Side-chain changes in an antibody Fv directed at a Bacillota acyl carrier protein

The binder covered a largely acidic surface of an acyl carrier protein from Bacillota, where a loop runs into a helix bearing exposed hydrophobic side chains. Every structure and every effect on binding described here was predicted by computation, not measured.

Target sequence: MNQQIEQKVKKLLGEVLGIEDPLNEIRMDSDLIDDLAAESIDFIDIGFRLEKDFNLGKISMSDIFTPYLRDESSHDENKKLKNEKLEELKKYAHIKDDLLDEIERTKNSRALLKVKNLVYFVDWKLSNG

Starting Fv: VH: DVQLQESGPSLVKPSQTLSLTCSVTGDSITSQIWSWIRKFPGNRLEYMGYVFSAGNTLYNPSLKSRISITRDTSKNQYYLDLNSVTTEDTATYYCANHRGQYWGQGTLVTVSA VL: DIVLTQSPATLSVTPGNSVSLSCRASQSVEFFVHWYQQKSHESPRLLIKATSKLMSGIPSRFSGSGSGTDFTLSINSVETEDFGMYFCQQSFSVTWTFGGGTKLEIK

The predicted pose of the binder on its target:
């Protein structure tokens, strides 16, 4: 159960993105870019706040979202994630089966931009280092 | 009504450190990302760097060895230090929030022997 | 760094006519281009965010379009208060850059 982590992450996102009622406006399936309008600098701000608010030590955006998300060589002509990169995703312990199953079905790496992936990462990091 | 105001010297000699203050009213400097921008003669704008809500900084790589951005949360101010200036650092310096909604009036700093 | 190239450098227009200002990025910036106006002795003013989102208080004669590498600011029926400098800016990379500007002046 990570409900406390979920609420803290949503409040953090509200502060970063200027969302007044984050617990009601942000869903676990919300896309950070398409639904919440995050820019590249906002992702850095999220990282710094996660480090500080959860005392996580140094983290990078590639630790959370993988280096493959915006990597053209990881995707085919239809913008689908290549199968060999799907196997690489399994190396990320925080990416849970619901996300892996969705990405395997759709070949859509954008599922990694969901708020729940941040929550999974924080939960994993606090539990396992 | 967020307001920003730059302050500091208008003339700095080459090799010295250019030091500016941005005073912020109407918002806490820990609530968002704040930046320094400069406009050169000839109308070229350059982002110099940012101070993040958590206190971390990110600098334009072209300035990395010379720039320092700091803040004092009790005064609600953040600062620019640019070391080892040359005449090429002559510019109008602005403070602004990162989203570009709020800008100071700008202060012209001339670097001249 | 991502280079933004604005053209033309200077655009002379009679008030009442419409204009388009170009911004071209050296690589795709998706839709993360923003437009600023700067009049003499003033600070930059954000007009359009994320290619086409008109900021509150900006007249509807301003509009933006584009994607990837090619972006356009359009001013329908230019008014005398519109003369000044216009800059595009990208926020796709964490090192934000501005274009070189287009000066809009009276013909």
């Amino acid at each position: 159960m990570n409900q406390q982590i979920e609420q803290k992450v949503k409040k953090l996102l509200g502060e970063v993105l200027g969302i007044e009622d984050p617990l009601n406006e942000i869903r676990m399936d919300s896309d950070l870019i398409d639904d919440l309008a995050a820019e590249s600098i906002d992702f850095i701000d999220i990282g710094f706040r996660l480090e500080k608010d959860f005392n996580l030590g140094k983290i990078s955006m590639s630790d959370i979202f993988t280096p493959y998300l915006r990597d053209e060589s990881s995707h085919d002509e239809n913008k689908k994630l290549k199968n060999e990169k799907l196997e690489e995703l399994k190396k990320y312990a925080h990416i849970k089966d619901d996300l892996l199953d969705e990405i395997e079905r759709t070949k859509n790496s954008r599922a990694l931009l969901k708020v729940k992936n941040l929550v999974y990462f924080v939960d994993w990091k606090l539990s396992n280092g | 009504d967020v307001q920003l105001q730059e302050s500091g010297p208008s003339l700095v000699k080459p090799s010295q450190t250019l030091s500016l203050t941005c005073s912020v009213t109407g918002d806490s400097i820990t609530s968002q990302i704040w930046s320094w921008i400069r406009k050169f003669p000839g109308n070229r704008l350059e982002y110099m760097g940012y101070v993040f809500s958590a206190g971390n900084t990110l600098y334009n790589p072209s300035l990395k060895s010379r720039i320092s951005i700091t803040r004092d949360t009790s005064k609600n101010q953040y600062y620019l230090d640019l070391n080892s200036v040359t005449t090429e650092d002559t510019a109008t310096y602005y403070c602004a929030n990162h989203r570009g909604q709020y800008w100071g009036q700008g202060t012209l700093v001339t670097v001249s022997a | 760094d991502i280079v933004l190239t604005q053209s033309p450098a200077t655009l002379s227009v009679t008030p009442g006519n419409s204009v388009s200002l170009s911004c071209r990025a050296s690589q795709s910036v998706e839709f993360f281009v923003h437009w600023y106006q700067q009049k003499s002795h003033e600070s930059p003013r954000l007009l359009i965010k994320a290619t086409s989102k008109l900021m509150s208080g900006i007249p509807s004669r301003f509009s933006g379009s584009g994607s990837g590498t090619d972006f356009t600011l359009s001013i329908n029926s230019v008014e005398t208060e519109d003369f000044g400098m216009y800059f595009c800016q990208q926020s796709f990379s964490v090192t934000w850059t501005f274009g070189g500007g287009t000066k809009l002046e009276i013909k």

Numbering is sequential along each chain. Binder residues are labelled heavy or light, and all others belong to the target.

Trial 1 combined heavy N56->A with light E30->K, F31->A and S93->G. The asparagine had rested against F48, while the light residues grazed R70, I33 and S40, respectively. The modelled interface deteriorated. Heavy A56 still met F48, but light A31 lost I33 and light K30 lay near R110, suggesting lost packing and charge repulsion.

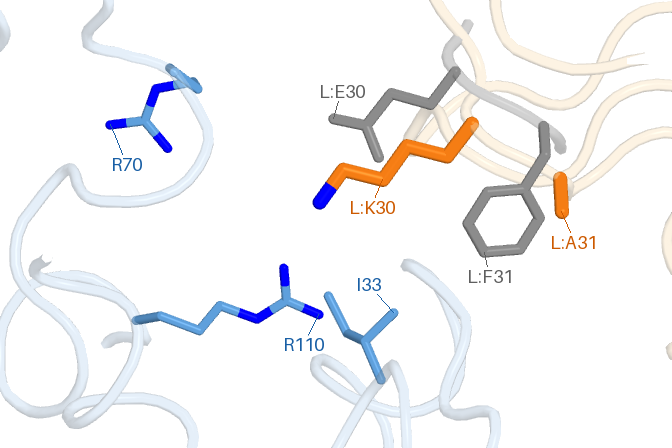
Light E30->K and F31->A near I33, R70 and R110, with old side chains gray, new ones orange and target residues blue. Only one of the repeated predictions is pictured each time, with dashes for its possible hydrogen bonds; only those that persist from model to model count as bonds in the text.

Trial 2 made heavy F52->I and S53->L with light E30->D and V94->N. Heavy F52 had covered I41, I44, D45 and F48, heavy S53 hydrogen-bonded to R49, light E30 grazed R70, and light V94 met S40 and I44. Binding became far less likely, by the model. No reliable pose emerged, possibly because isoleucine could not replace the broad ring.

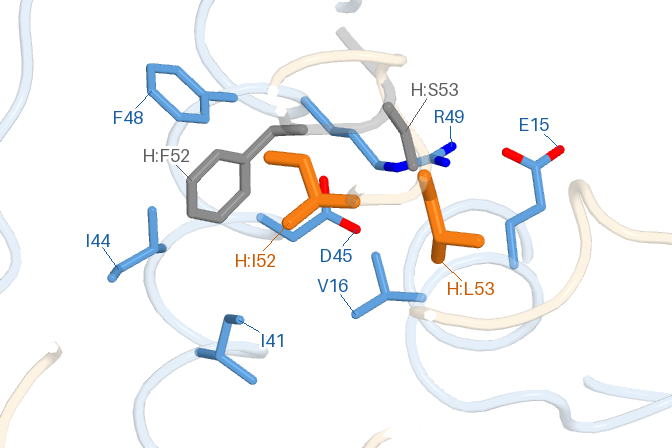
Heavy F52->I and S53->L beside I41, I44, D45, F48 and R49.

Trial 3 paired heavy F52->K, on that same helical patch, with light F92->Y, where the backbone had bonded to S40. The pair was expected to hurt greatly, and the binder could not be placed with confidence. Burying a charge against hydrophobic residues was a plausible cause.

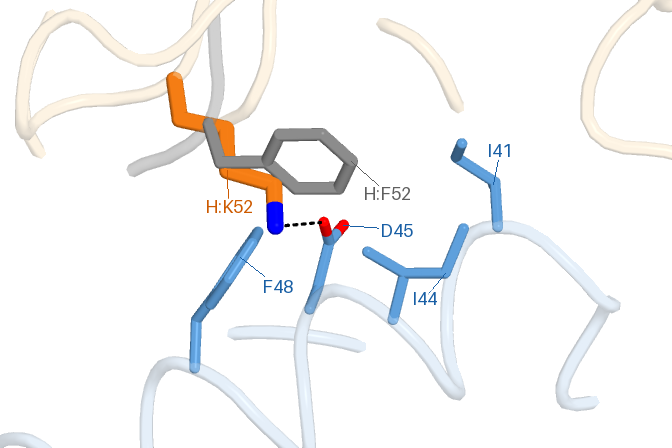
Heavy F52->K with I41, I44, D45 and F48.

Trial 4 introduced heavy S31->G, F52->R and R99->S with light S91->E. Besides the ring's patch, this involved heavy S31 near E15 and R49, heavy R99 bonded to D42 and the V16 backbone, and light S91 bonded to E39. The modelled interface deteriorated sharply, leaving no dependable pose. Losing the ring and setting glutamate beside E39 may both have contributed.

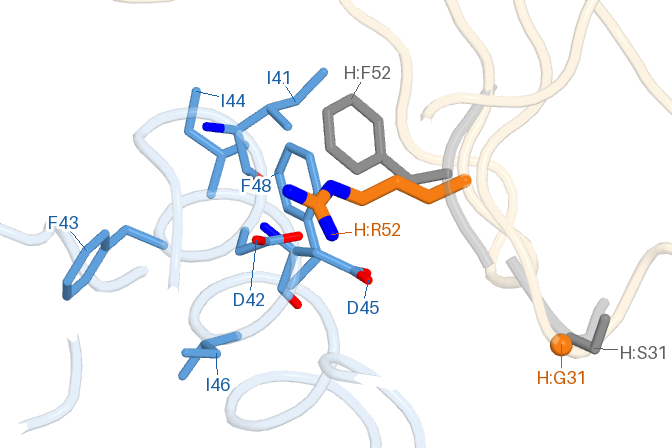
Heavy F52->R and S31->G, laid onto the earlier design's pose, near I41, D45 and F48.

Trial 5 made heavy A54->N, which had contacted F48, and light S91->G, which had hydrogen-bonded to E39. These changes were expected to help and were carried forward. Heavy N54 stayed against F48, and light G91 only brushed E39 and S40. Heavy S53 switched from R49 to D45, heavy H98 bonded to D42, and the heavy S31 backbone bonded to R49. This network probably outweighed the lost bonds.

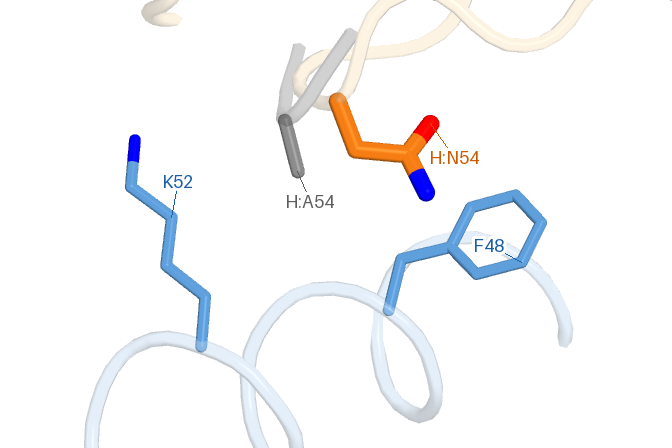
Heavy A54->N beside F48 and K52.

Trial 6 combined heavy S31->Q, I33->Y and S53->H with light G91->E. Heavy S31 had bonded to R49, heavy I33 and S53 met D45, and light G91 lay near E39 and S40. The model rated binding far less likely and gave no trustworthy pose. Crowding at the helix or repulsion from E39 could have been responsible.

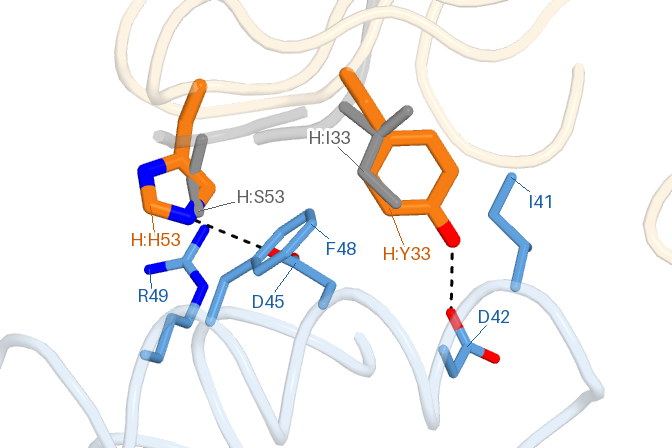
Heavy I33->Y and S53->H near I41, D42, D45, F48 and R49.

Trial 7 made heavy S53->D and N56->Q with light G91->Y, replacing residues that had bonded to D45, leaned on F48 and brushed E39 and S40, respectively. The set was expected to hurt badly. The pose was uncertain, but aspartate facing D45 may have turned a hydrogen bond into repulsion.

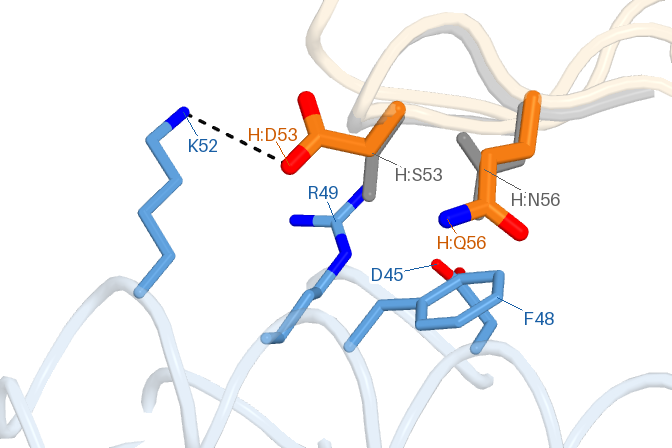
Heavy S53->D and N56->Q with D45, F48, R49 and K52.

Trial 8 introduced heavy I33->V with light F31->P and F32->L. The isoleucine had touched D45, both rings met target I33, and light F32 also covered A38 and E39. The modelled interface improved, and this became the best design so far. Heavy V33 touched I41 and D45, light P31 kept target I33, and light L32 lay along A37, A38 and E39. Light G91 gained a backbone-to-backbone bond with S40, suggesting that smaller side chains allowed a closer fit.

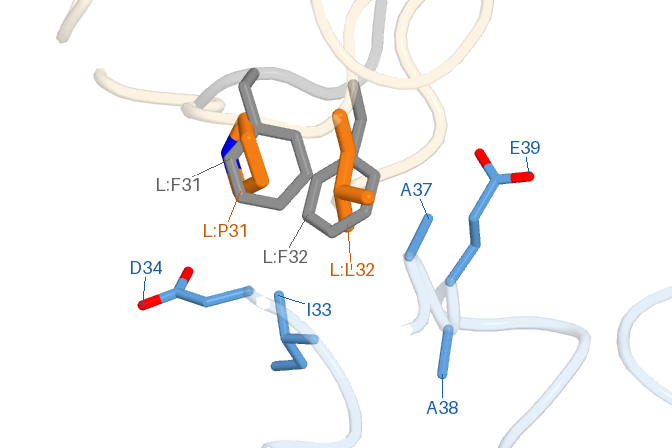
Light F32->L and F31->P against target I33, D34, A37, A38 and E39.

Trial 9 paired heavy R99->Y with light F92->N. The arginine had bonded to the V16 backbone and touched L17 and G18, while the phenylalanine met R70. By the model, this variant was less likely to bind. Heavy Y99 retained only L17. Light N92 bonded to S40 through its backbone, but light G91, S93 and W96 lost bonds there, so either change could have been costly.

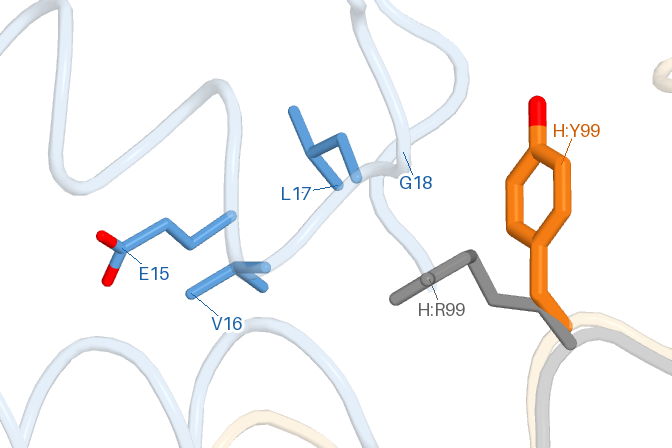
Heavy R99->Y beside E15, V16, L17 and G18.

Trial 10 made heavy Y50->F and N56->H with light H34->R and G91->L, at positions contacting I41, F48, E39 and S40, respectively. Predicted binding stayed about the same, and the changes were not kept. Those contacts persisted, with light R34 forming a salt bridge to E39 and light L91 resting against it. Lost packing by light L32 on A37 and light W96 on E39 may have offset the gains.

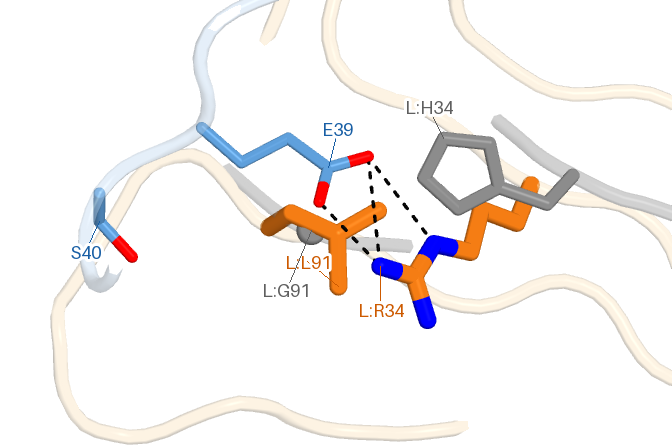
Light G91->L and H34->R with E39 and S40.

Trial 11 combined heavy Q101->E with light F92->G, V94->I and T95->P. Light F92 had touched R70, light V94 skimmed S40, I41 and I44, and the others had no stable contact. The combination was expected to help and was retained. Light I94 settled against S40 and I41, light G92 grazed S40, and heavy E101 and light P95 stayed clear. Glycine and proline may have favorably reshaped CDR-L3, although no change was isolated.

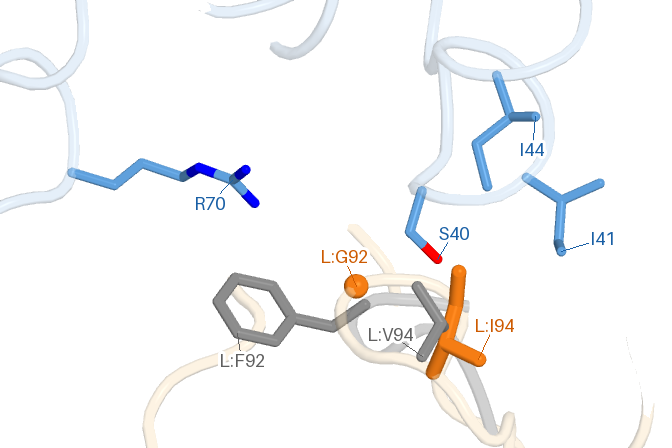
Light V94->I and F92->G near S40, I41, I44 and R70.

Trial 12 made heavy F52->D with light L32->Y, K49->T and S93->T. Heavy F52 had covered the helix, light L32 lined the target loop, framework residue light K49 formed a salt bridge with E39, and light S93 grazed S40. The modelled interface deteriorated severely, with no credible pose. Aspartate near D45 and the missing salt bridge were likely liabilities on this acidic surface.

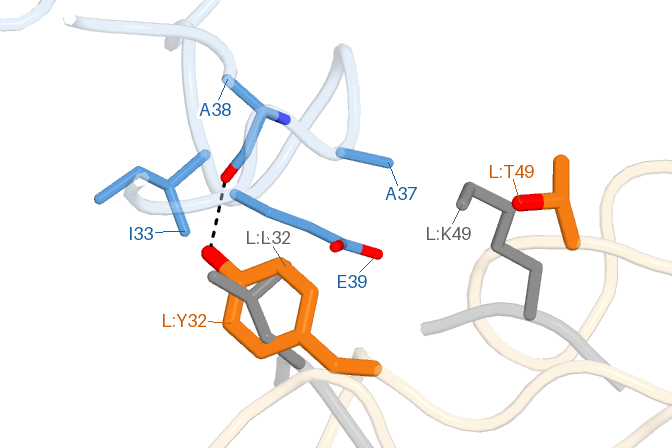
Light L32->Y and K49->T beside target I33, A37, A38 and E39.

Trial 13 introduced heavy V33->H, S53->Y and R99->N. The valine had touched I41 and D45, the serine bonded to D45, and the arginine held V16 and L17. These changes were expected to hurt. Heavy H33 added a bond to D42 and heavy Y53 reached F48, R49 and K52, but heavy N99 disengaged and heavy H98 lost I41 and D42. The CDR-H3 losses apparently outweighed the additions.

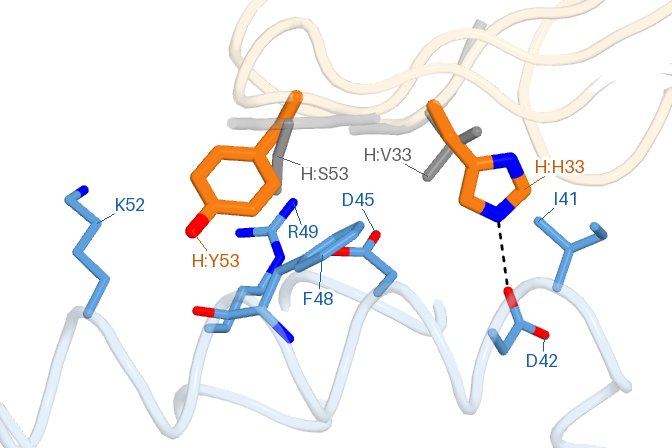
Heavy S53->Y and V33->H with I41, D42, D45, F48, R49 and K52.

Trial 14 made heavy Y50->W with light P31->N and G92->A, whose predecessors had touched I41, target I33 and, faintly, S40. The modelled interface was about as good as before, so the best design so far stood. Heavy W50 kept I41, and light N31 bonded to the target I33 backbone. Light E30 paired with R110 but approached D34, perhaps cancelling the benefit.

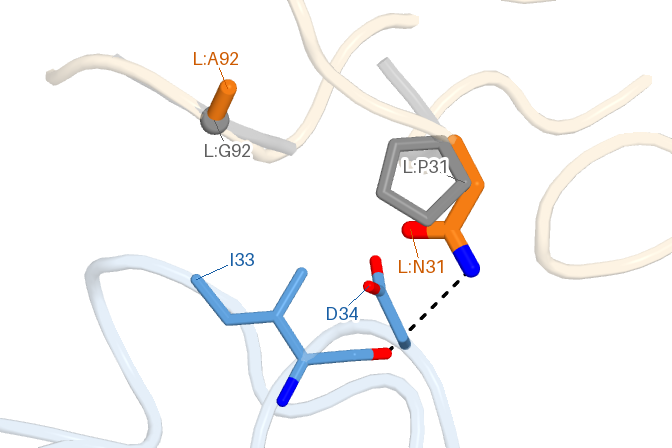
Light P31->N and G92->A, shown with target I33 and D34.

Trial 15 paired heavy S31->A, where the backbone had bonded to R49, with light I94->V, which had contacted S40 and I41. Little effect on binding was expected, and neither change was kept. The backbone bond survived, needing no serine hydroxyl, and light V94 retained I41. Isoleucine alone therefore seemed unlikely to explain trial 11.

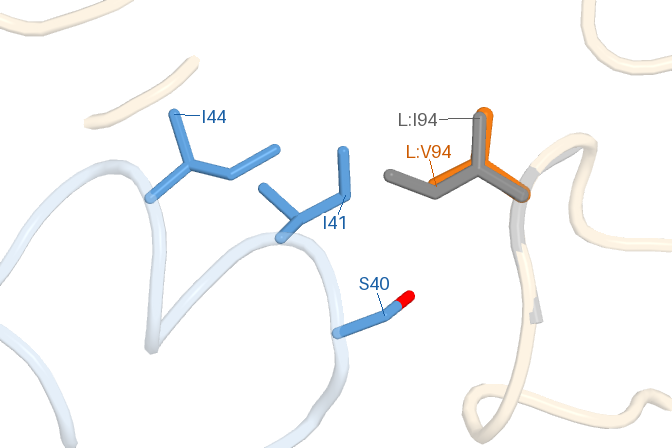
Light I94->V near S40, I41 and I44.

Trial 16 combined heavy S31->A, again beside R49, with light S93->A and I94->N, which had grazed S40 and pressed against S40 and I41, respectively. By the model, binding was about equally likely, and the changes were dropped. The R49 bond remained, light A93 and N94 made only glancing contact, and heavy V33 lost I41. The contacts did not explain why this cost so little.

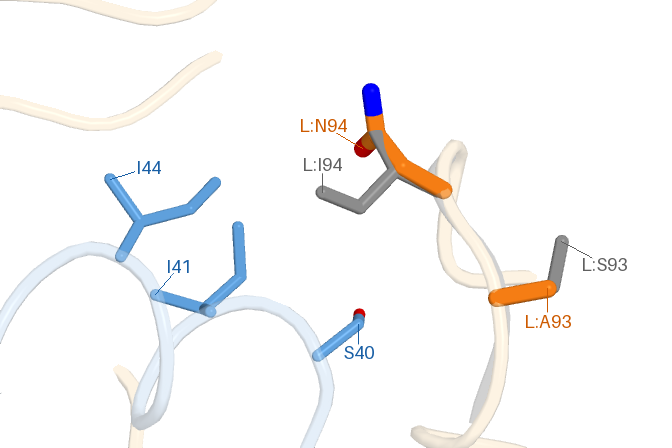
Light I94->N and S93->A near S40, I41 and I44.

The best design overall came from trial 11 and was far more likely to bind than the start, by the model, with a confidently predicted interface. It carried heavy I33->V, A54->N and Q101->E, and light F31->P, F32->L, S91->G, F92->G, V94->I and T95->P.

Final Fv: VH: DVQLQESGPSLVKPSQTLSLTCSVTGDSITSQVWSWIRKFPGNRLEYMGYVFSNGNTLYNPSLKSRISITRDTSKNQYYLDLNSVTTEDTATYYCANHRGEYWGQGTLVTVSA VL: DIVLTQSPATLSVTPGNSVSLSCRASQSVEPLVHWYQQKSHESPRLLIKATSKLMSGIPSRFSGSGSGTDFTLSINSVETEDFGMYFCQQGGSIPWTFGGGTKLEIK

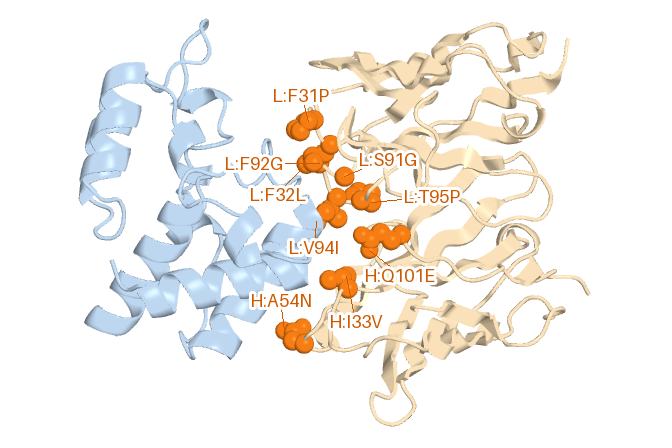
The whole final complex, with the target pale blue, the binder pale orange and side chains that differ from the start as orange spheres.

The predictions favored an aromatic ring at heavy 52 over I41, I44, D45 and F48, with heavy Y50 and light W96 also against I41. Every variant lacking heavy F52 fared far worse, and every one lacking heavy R99, the partner of the V16 backbone, also lost ground, though other changes always came along. The favored design met the acidic residues with hydrogen-bond donors or positive charge: heavy S53 at D45, heavy H98 at D42, and light H34 and K49 at E39. Compact nonpolar residues at heavy 33 and light 31 and 32 accompanied a backbone bond from light 91 to S40, while heavy 31 and light 94 tolerated substitution. The predictions argued against charge at heavy 52, acidic side chains facing D45 or E39, and added bulk at heavy 33 and 53 together.